Nanobody substitutions against an Acidothermus anti-sigma-factor antagonist

The target is an anti-sigma-factor antagonist from Acidothermus. The site is a mostly helical surface that mixes nonpolar side chains, including alanine, valine and leucine, with polar and charged ones. The binder is a 123-residue nanobody. Every structure and binding outcome here is predicted by computer, and none is measured.

Target sequence: MTTMTADSLGSVSTTVLADGIVVRLGGSLDAASLPELRAALLTERPEGRDDVLVDASRVTEVHERALAILVAAVSWAEQTGGRLQFAAMSPALAETARYFAVHDLLPLLPGPGGRAERAALTVAGDGC

Starting nanobody: QVQLVETGGGLVQAGGSLRLSCVASGGNVIIVSMGWFRQAPGKERDFVAGIGWKSGETYYQDSVKGRFTISRDNAKNTVYLQMNSLKPEDTAVYYCKADFISLGDDPYFLDVWGRGTLVTVSS

Predicted complex (target, then binder):
């Protein structure tokens, strides 16, 4: 087991591609994570890199302010002519999104990761 | 600043109908959900009905199911509560509540309440 500090720390990493970016999220996304999340998700992008793919499969906890940034990032991408989609969501993220009634505002990409994530999301998002 | 304004309250005989409206205006926000709460004299504010803004999914307190219908007009940022078969126990101040995400420099969840509109149901 990694130390509790390593498992509890939020992480945000970005890989720039020719036509978009991949943002990988992990750990506990809390107040300490907000600057990195804004920088990765709410900043203007180089021309031609408007699409964002988010891998949130390793997120263990997401606090309210971080979740608000994720929802805002979807809107931001659309306003700038692109699209933000989640390649994967952890159960913790899916449950929190459902609790705050924003599950339908976080688009999940279909396909190999979407199939597995869709099954997990169906279980987590079965309530109101 | 985001504001909510309720209209449509008034006095109605038991068995009658009223339609409440609530308009969200101002602010740089994403609407997450809107709904109605009510507060009868001497009681706490209780949930009545809610609607998810994008999905349109609706939720009702058991005592109003089948009598009240919540709906929305996304283009007008307006939620409605159609209240049929009103009973004296429905007498209350009805409050609109909306949940938003503020899109300023730092996005955050924000909930706002309206000032309320009085509904009185006479015997």
């Amino acid at each position: 087991m990694t130390t509790m500090t390593a498992d509890s720390l939020g992480s945000v990493s970005t890989t720039v591609l020719a036509d978009g970016i991949v943002v990988r999220l992990g750990g506990s996304l809390d107040a300490a994570s907000l600057p990195e999340l804004r920088a990765a998700l709410l900043t203007e992008r180089p021309e031609g890199r408007d699409d964002v793919l988010v891998d949130a499969s390793r997120v263990t906890e997401v606090h309210e302010r971080a979740l608000a940034i994720l929802v805002a990032a979807v809107s931001w991408a659309e306003q700038t002519g692109g699209r933000l989609q989640f390649a994967a969501m952890s159960p913790a993220l899916a449950e929190t999104a459902r609790y705050f009634a924003v599950h339908d505002l976080l688009p999940l990409l279909p396909g190999p990761g979407g199939r597995a994530e869709r099954a997990a999301l169906t279980v987590a998002g079965d309530g109101c | 600043q985001v504001q909510l304004v309720e209209t449509g309250g008034g006095l109605v005989q038991a068995g009658g109908s009223l339609r409440l409206s609530c308009v969200a205006s101002g602010g740089n926000v994403i609407i997450v959900s809107m709904g109605w709460f009510r507060q009868a004299p001497g009681k706490e504010r209780d949930f009545v009905a809610g609607i998810g803004w994008k999905s349109g999914e609706t939720y009702y307190q058991d005592s109003v199911k089948g009598r009240f219908t919540i709906s929305r007009d996304n283009a007008k940022n307006t939620v409605y509560l159609q209240m049929n078969s009103l009973k004296p126990e429905d007498t209350a101040v009805y409050y609109c509540k909306a949940d938003f995400i503020s899109l300023g420099d730092d996005p955050y969840f924000l909930d706002v309440w309206g000032r309320g509109t009085l509904v009185t149901v006479s015997s």

Numbering is sequential along each chain, with no antibody scheme applied. At the start, the binder's CDR3 loop places Phe109 against target Glu64, Leu67, Ala68, Phe100 and Val102, and Pro107 against target Leu42, Ala68, Ile69 and Ala72. Each variant is built from, and compared with, the incumbent, meaning the best design so far. All substitutions are in the binder.

Variant 1. Do Leu103→Ile, Asp106→Glu and Phe109→Leu confer improved recognition of the target? Prediction: No, recognition worsens greatly, and the starting design stays. In the incumbent's CDR3, Leu103 rests on target Ala72, Asp106 forms a salt bridge with target Arg38, and Phe109 covers the patch around target Leu67 and Phe100. The variant cannot be placed reliably on the target. Each substitution keeps the side chain's nonpolar or acidic character but alters its shape or reach, so fit may matter here, though no one change can be blamed.

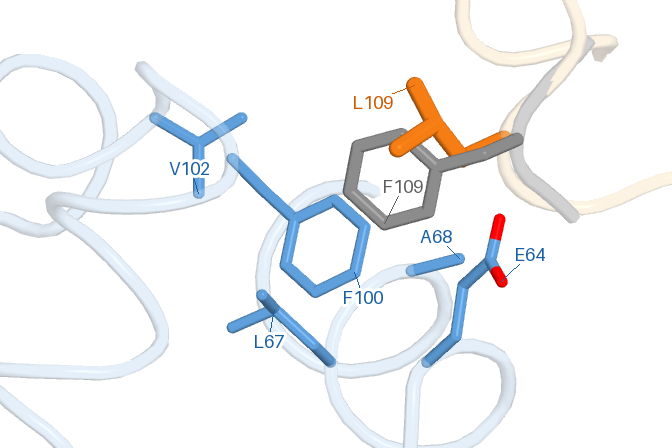
Phe109→Leu, overlaid on the earlier pose near target Leu67, Ala68 and Phe100, with the old side chain gray, the new one orange and target residues blue. In every panel, a dashed line is a polar contact in that particular model; some don't hold up in repeat predictions, and the text doesn't count them.

Variant 2. Could you assess whether Ile101→Tyr, Pro107→Leu and Tyr108→His make a better or a worse binder? Prediction: A much worse binder, so none is kept. In the incumbent's CDR3, Ile101 lies against target Ala68 and Val71, Pro107 against the patch around target Ile69, and Tyr108 against target Arg65. No dependable binding arrangement emerges afterward. The larger tyrosine may crowd the helix, or losing proline's ring may loosen the loop.

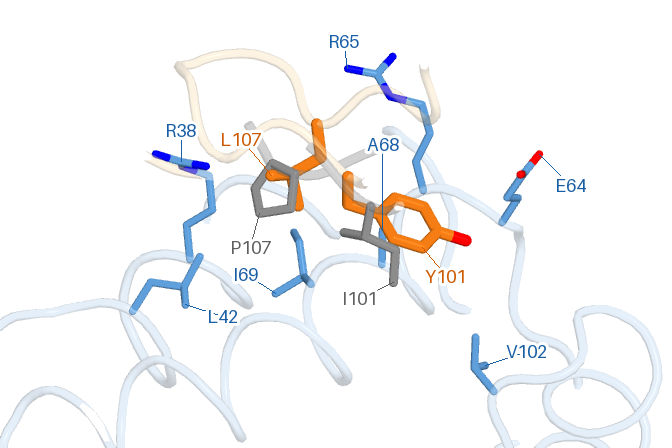
Pro107→Leu and Ile101→Tyr, with target residues including Leu42, Ala68 and Ile69.

Variant 3. Is Ile101→Val harmful or helpful? Prediction: Neither, apparently, and the incumbent stands. Valine keeps this CDR3 position in contact with target Ala68 and Val71, suggesting that isoleucine's extra carbon is dispensable. A salt bridge also appears between binder Lys54 and target Glu78, without evident net benefit.

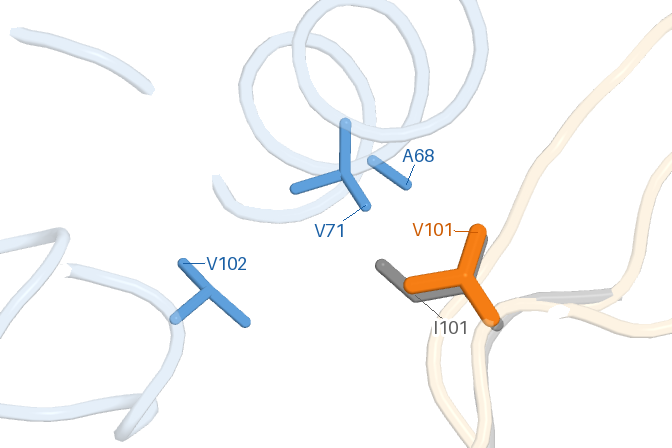
Ile101→Val beside target Ala68, Val71 and Val102.

Variant 4. If the incumbent acquires Ile30→Leu, which way does binding move? Prediction: Probably nowhere, so isoleucine stays. In CDR1, Ile30 sits against target Val71, whereas leucine, which branches farther from the backbone, only grazes it. Close packing at this spot seems to contribute little.

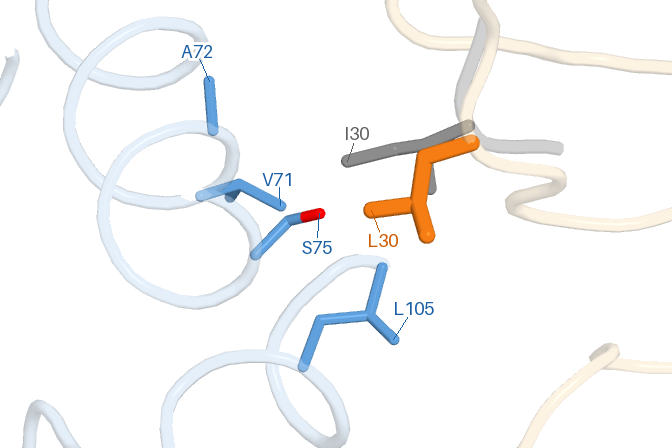
Ile30→Leu near target Val71, Ala72, Ser75 and Leu105.

Variant 5. Does recognition improve with Leu103→Met, Tyr108→Trp and Phe109→Glu? Prediction: No, it worsens sharply, and the variant is dropped. The original CDR3 residues meet target Ala72, Arg65 and the patch around Phe100, respectively, while their replacements cannot be located with confidence. Glutamate would bring a negative charge onto a largely nonpolar surface beside target Glu64. That is a plausible penalty, though the other substitutions may contribute.

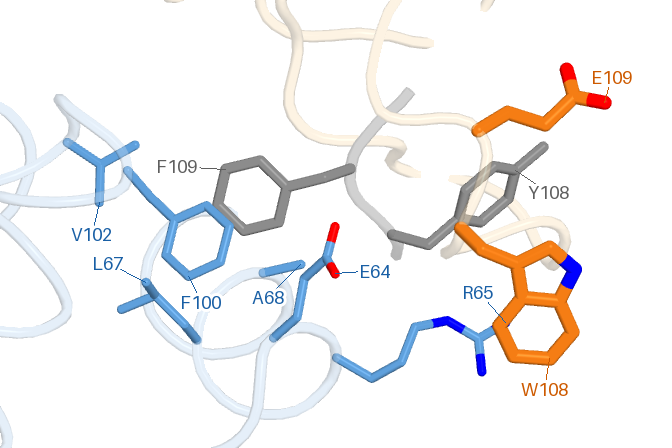
Phe109→Glu and Tyr108→Trp, overlaid on the earlier pose near target Glu64, Arg65 and Phe100.

Variant 6. Would you judge the binder better or worse with Phe109→Gln alone? Prediction: Far worse, so phenylalanine stays. Its ring lies against target Glu64, Leu67, Ala68, Phe100 and Val102, and with glutamine the complex becomes uncertain. This single substitution shows that the position matters in its own right. Glutamine is uncharged, so the likely problem is the exchange of a broad hydrophobic ring for a flexible, polar side chain.

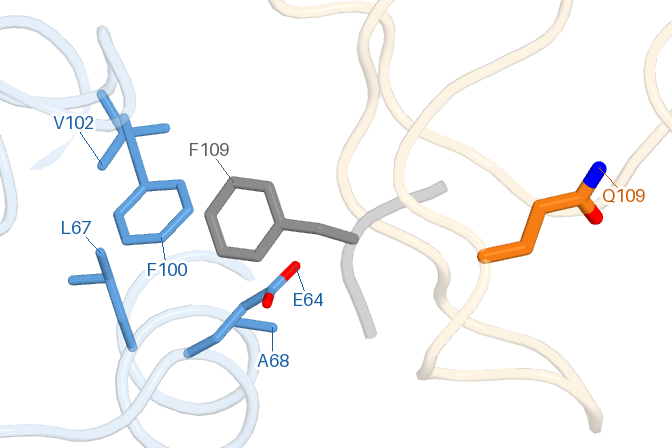
Phe109→Gln, overlaid on the earlier pose near target Leu67, Phe100 and Val102.

Variant 7. Are Leu103→Trp, Tyr108→Lys and Phe109→Met harmful or helpful? Prediction: Very harmful, apparently, and the incumbent holds. The CDR3 contacts with target Ala72, Arg65 and the Phe100 patch give way to an unreliable model. Methionine is hydrophobic but lacks a flat ring, lysine could repel target Arg65, and tryptophan could be too bulky. These possibilities cannot be separated here.

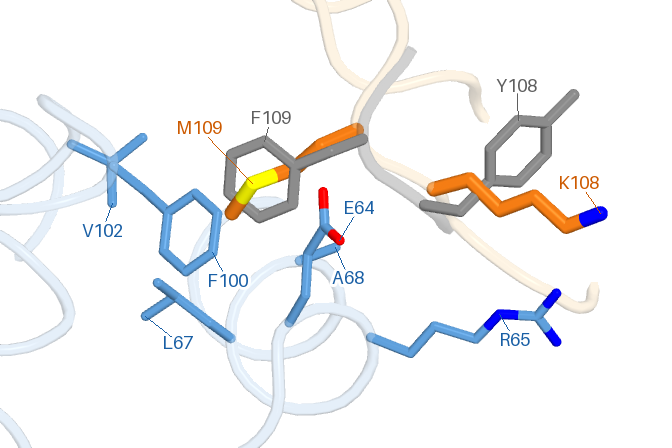
Phe109→Met and Tyr108→Lys near target Glu64, Arg65, Leu67 and Phe100.

Variant 8. Suppose the incumbent acquires Val32→Ser, Lys54→Tyr and Asp106→Tyr: where does binding go? Prediction: It probably stays flat, and none is adopted. In CDR1, Val32 presses on target Ala101 and Val102, while serine only brushes these and target Phe100. In CDR2, Tyr54 keeps lysine's contact with target Leu105. In CDR3, Tyr106 trades the salt bridge to target Arg38 for packing against target Leu34 and Arg38. Binder Asp105 takes over the bridge, which may cushion the change.

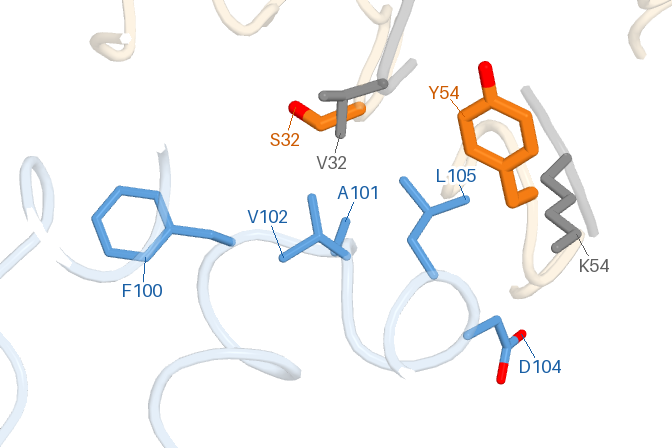
Val32→Ser and Lys54→Tyr near target Ala101, Val102 and Leu105.

Variant 9. Does Gly52→Leu confer improved recognition of the target? Prediction: Yes, recognition improves, and this becomes the incumbent. Glycine at this CDR2 position makes no consistent contact, whereas leucine lightly touches target Ala101, His103 and Asp104, and the nanobody shifts on the target. Since the new contacts are faint, the gain may come from repositioning as much as from the added nonpolar surface.

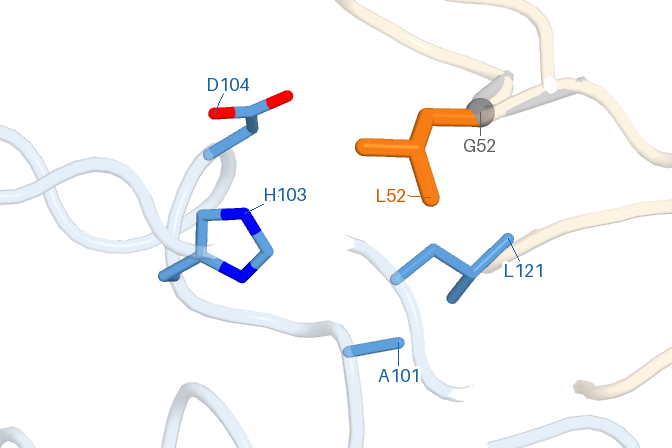
Gly52→Leu near target Ala101, His103 and Asp104, with the earlier binder overlaid on the variant's pose.

Variant 10. Could you assess whether Ser33→Leu, Ser55→Asp and Glu57→Gly make a better or a worse binder? Prediction: A far worse binder, so variant 9 remains the incumbent. In CDR2, Ser55 hydrogen-bonds to target Asp104, whereas aspartate sets one negative charge against another. Binder Glu57 forms a salt bridge with target Arg118, which glycine cannot do. In CDR1, Leu33 gains only a glancing contact with target Ala101, and the pose changes. Repulsion and the lost polar pairings are plausible causes.

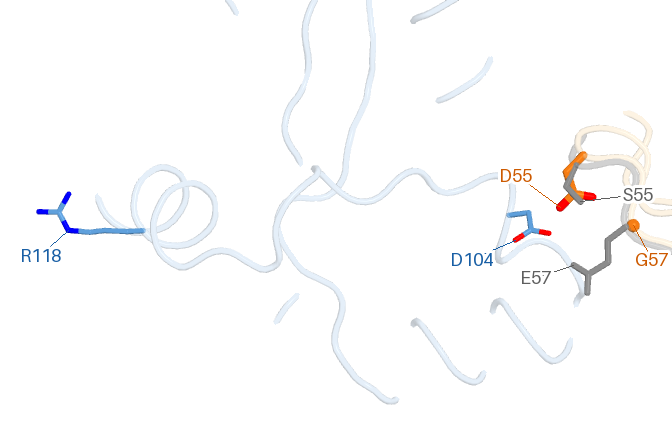
Ser55→Asp and Glu57→Gly with target Asp104 and Arg118.

Variant 11. Is the combination of Ile30→Val, Ile101→Val and Gly104→Thr harmful or helpful? Prediction: Helpful, apparently, and all three enter the incumbent. In CDR1, Ile30 meets target Val71 and Ser75, and valine keeps only the former. In CDR3, Val101 preserves contact with target Ala68 and Val71, while Thr104 skims target Leu42 where glycine has no steady partner. The pose shifts, and binder Leu103 reaches target Ser75. The smaller valines may let the loops settle differently, but no substitution earns the credit alone.

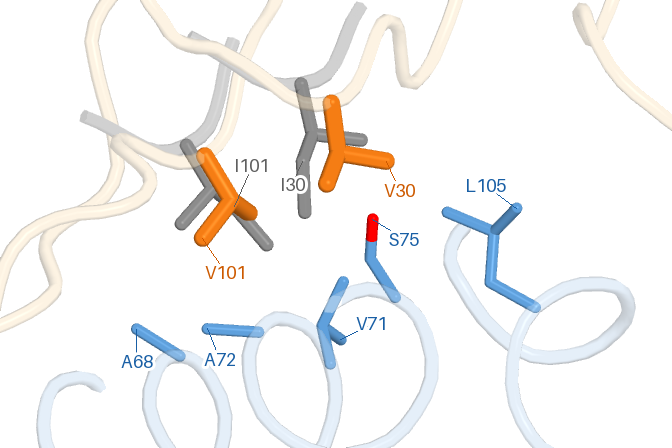
Ile101→Val and Ile30→Val near target Ala68, Val71 and Ser75.

Variant 12. If the incumbent takes on Lys54→Asp, Glu57→Asp and Phe109→Ile, in which direction does binding move? Prediction: Steeply downward, most likely, so none is kept. In the incumbent's CDR2, Lys54 lies against target Asp104 and Leu105, and Glu57 just reaches target His103. Binder Phe109 occupies its usual patch. The variant has no trustworthy placement. Branched isoleucine may fit poorly where the ring sits, and binder Asp54 may repel target Asp104.

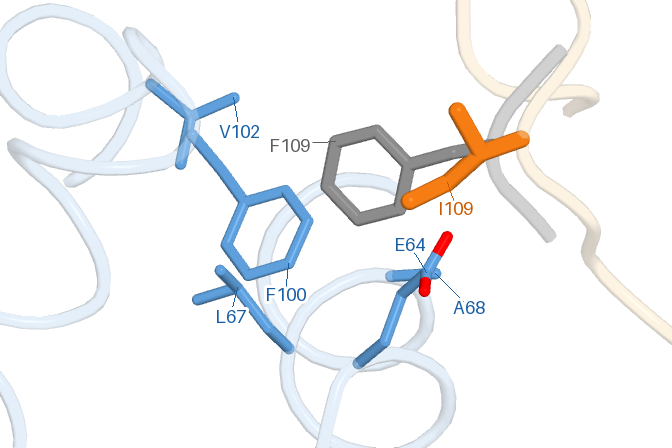
Phe109→Ile, overlaid on the earlier pose near target Leu67, Ala68 and Phe100.

Variant 13. Does Ser102→Val improve recognition of the target? Prediction: No; recognition is essentially unaffected, and variant 11 stays the incumbent. This CDR3 serine grazes target Ala72, and valine makes no lasting contact. A side chain so little involved seems free to be either polar or nonpolar.

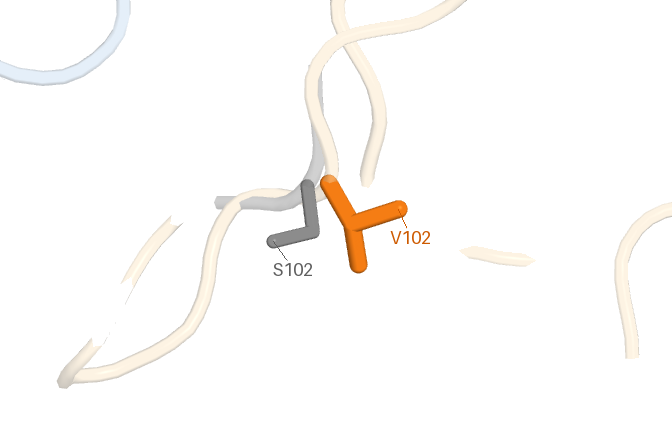
Ser102→Val, with no target residue near enough to draw.

Variant 14. Would you expect a better or a worse binder from Leu52→Tyr, Val101→Ile and Ser102→Asp? Prediction: A much worse binder, which is set aside. Binder Tyr52 leans on target Ala101, replacing leucine's light contacts with target Ala101, His103 and Asp104. Binder Ile101 still meets target Ala68 and Val71, while Asp102 loses serine's slight contact with target Ala72. Binder Leu103 also leaves target Ser75. These modest differences do not readily explain so large a drop.

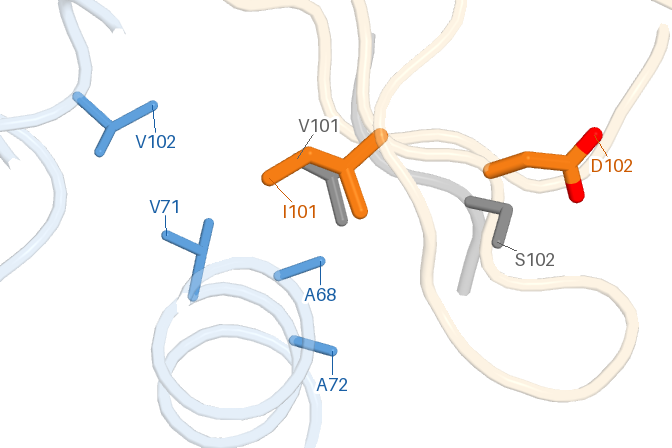
Val101→Ile and Ser102→Asp near target Ala68, Val71 and Ala72.

Variant 15. Are Ile31→Arg, Asp99→Thr and Ser102→Val harmful or helpful? Prediction: Helpful, apparently, and all three are kept. In CDR1, Arg31 only brushes target Leu105, as isoleucine does. In CDR3, position 99 has no steady contact before or after, and position 102 loses its faint one with target Ala72. Elsewhere, binder Leu52 settles against target Asp104, while binder Leu103 parts from target Ser75. Ser102→Val alone is neutral, so the gain presumably needs at least one of the other substitutions. Loop shape or net charge could be involved, but the contacts leave the cause open.

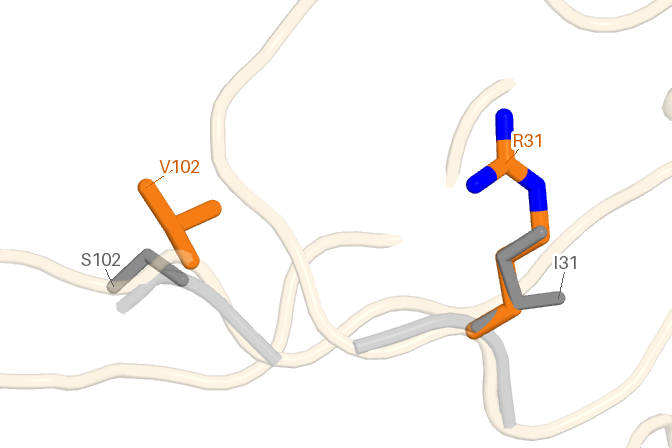
Ile31→Arg and Ser102→Val, with no target residue near enough to draw.

Variant 16. Were the incumbent to acquire Leu52→Ile, Tyr59→Leu and Phe109→Arg, which way would binding move? Prediction: Far downward, most likely, so the incumbent is unchanged. In its CDR2, Leu52 rests on target Asp104 and Tyr59 skims target His103, while in CDR3 Phe109 covers the patch around target Leu67 and Phe100. The variant finds no convincing position. Burying arginine's charge on that patch is probably costly even with target Glu64 nearby, although the CDR2 substitutions may add to the loss.

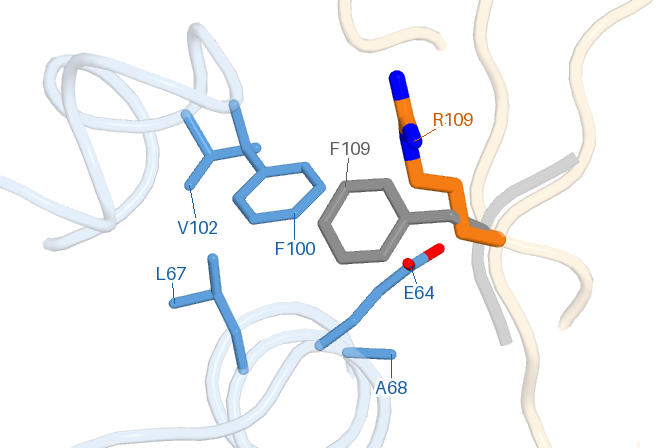
Phe109→Arg, overlaid on the earlier pose near target Glu64, Leu67 and Phe100.

The best design overall is variant 15, predicted to bind far better than the starting nanobody and modelled with a confident interface. It carries Ile30→Val, Ile31→Arg, Gly52→Leu, Asp99→Thr, Ile101→Val, Ser102→Val and Gly104→Thr.

Final nanobody: QVQLVETGGGLVQAGGSLRLSCVASGGNVVRVSMGWFRQAPGKERDFVAGILWKSGETYYQDSVKGRFTISRDNAKNTVYLQMNSLKPEDTAVYYCKATFVVLTDDPYFLDVWGRGTLVTVSS

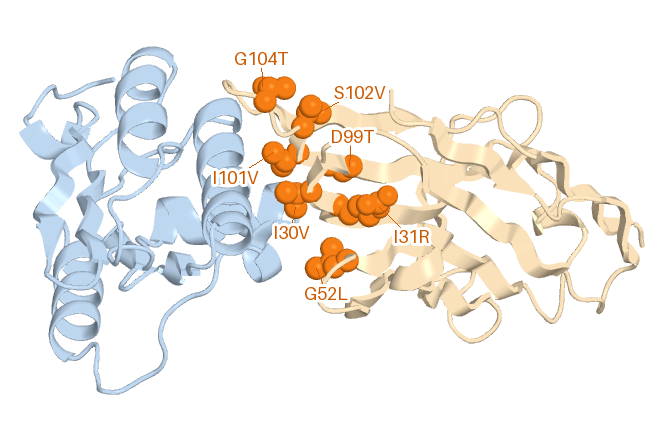
The whole final complex, with the target pale blue, the binder pale orange and side chains that differ from the start as orange spheres.

What does this target want from a binder? The predictions favor a CDR3 that lays nonpolar side chains on the target's helices. The clearest preference is for binder Phe109 against target Leu67, Ala68, Phe100 and Val102. Every variant replacing it fares far worse, although only glutamine is tried alone. Binder Pro107 covers target Leu42, Ala68, Ile69 and Ala72, and binder Leu103 also meets that last alanine, but neither position is tested in isolation. Compact, branched hydrophobic residues suit binder positions 30 and 101 beside target Val71, and binder Val32 extends the nonpolar contact to target Ala101, Val102 and Leu105.

In CDR2, the predictions favor leucine over glycine at position 52, along with a neutral hydrogen-bonding residue, Ser55, facing target Asp104. Binder Asp106 pairs with target Arg38 and Arg65 in the final model, though it appears replaceable when a neighboring aspartate takes over the bridge to target Arg38. The predictions argue against removing the ring at binder position 109 and, more tentatively, against acidic residues at binder positions 54 and 55, close to target Asp104.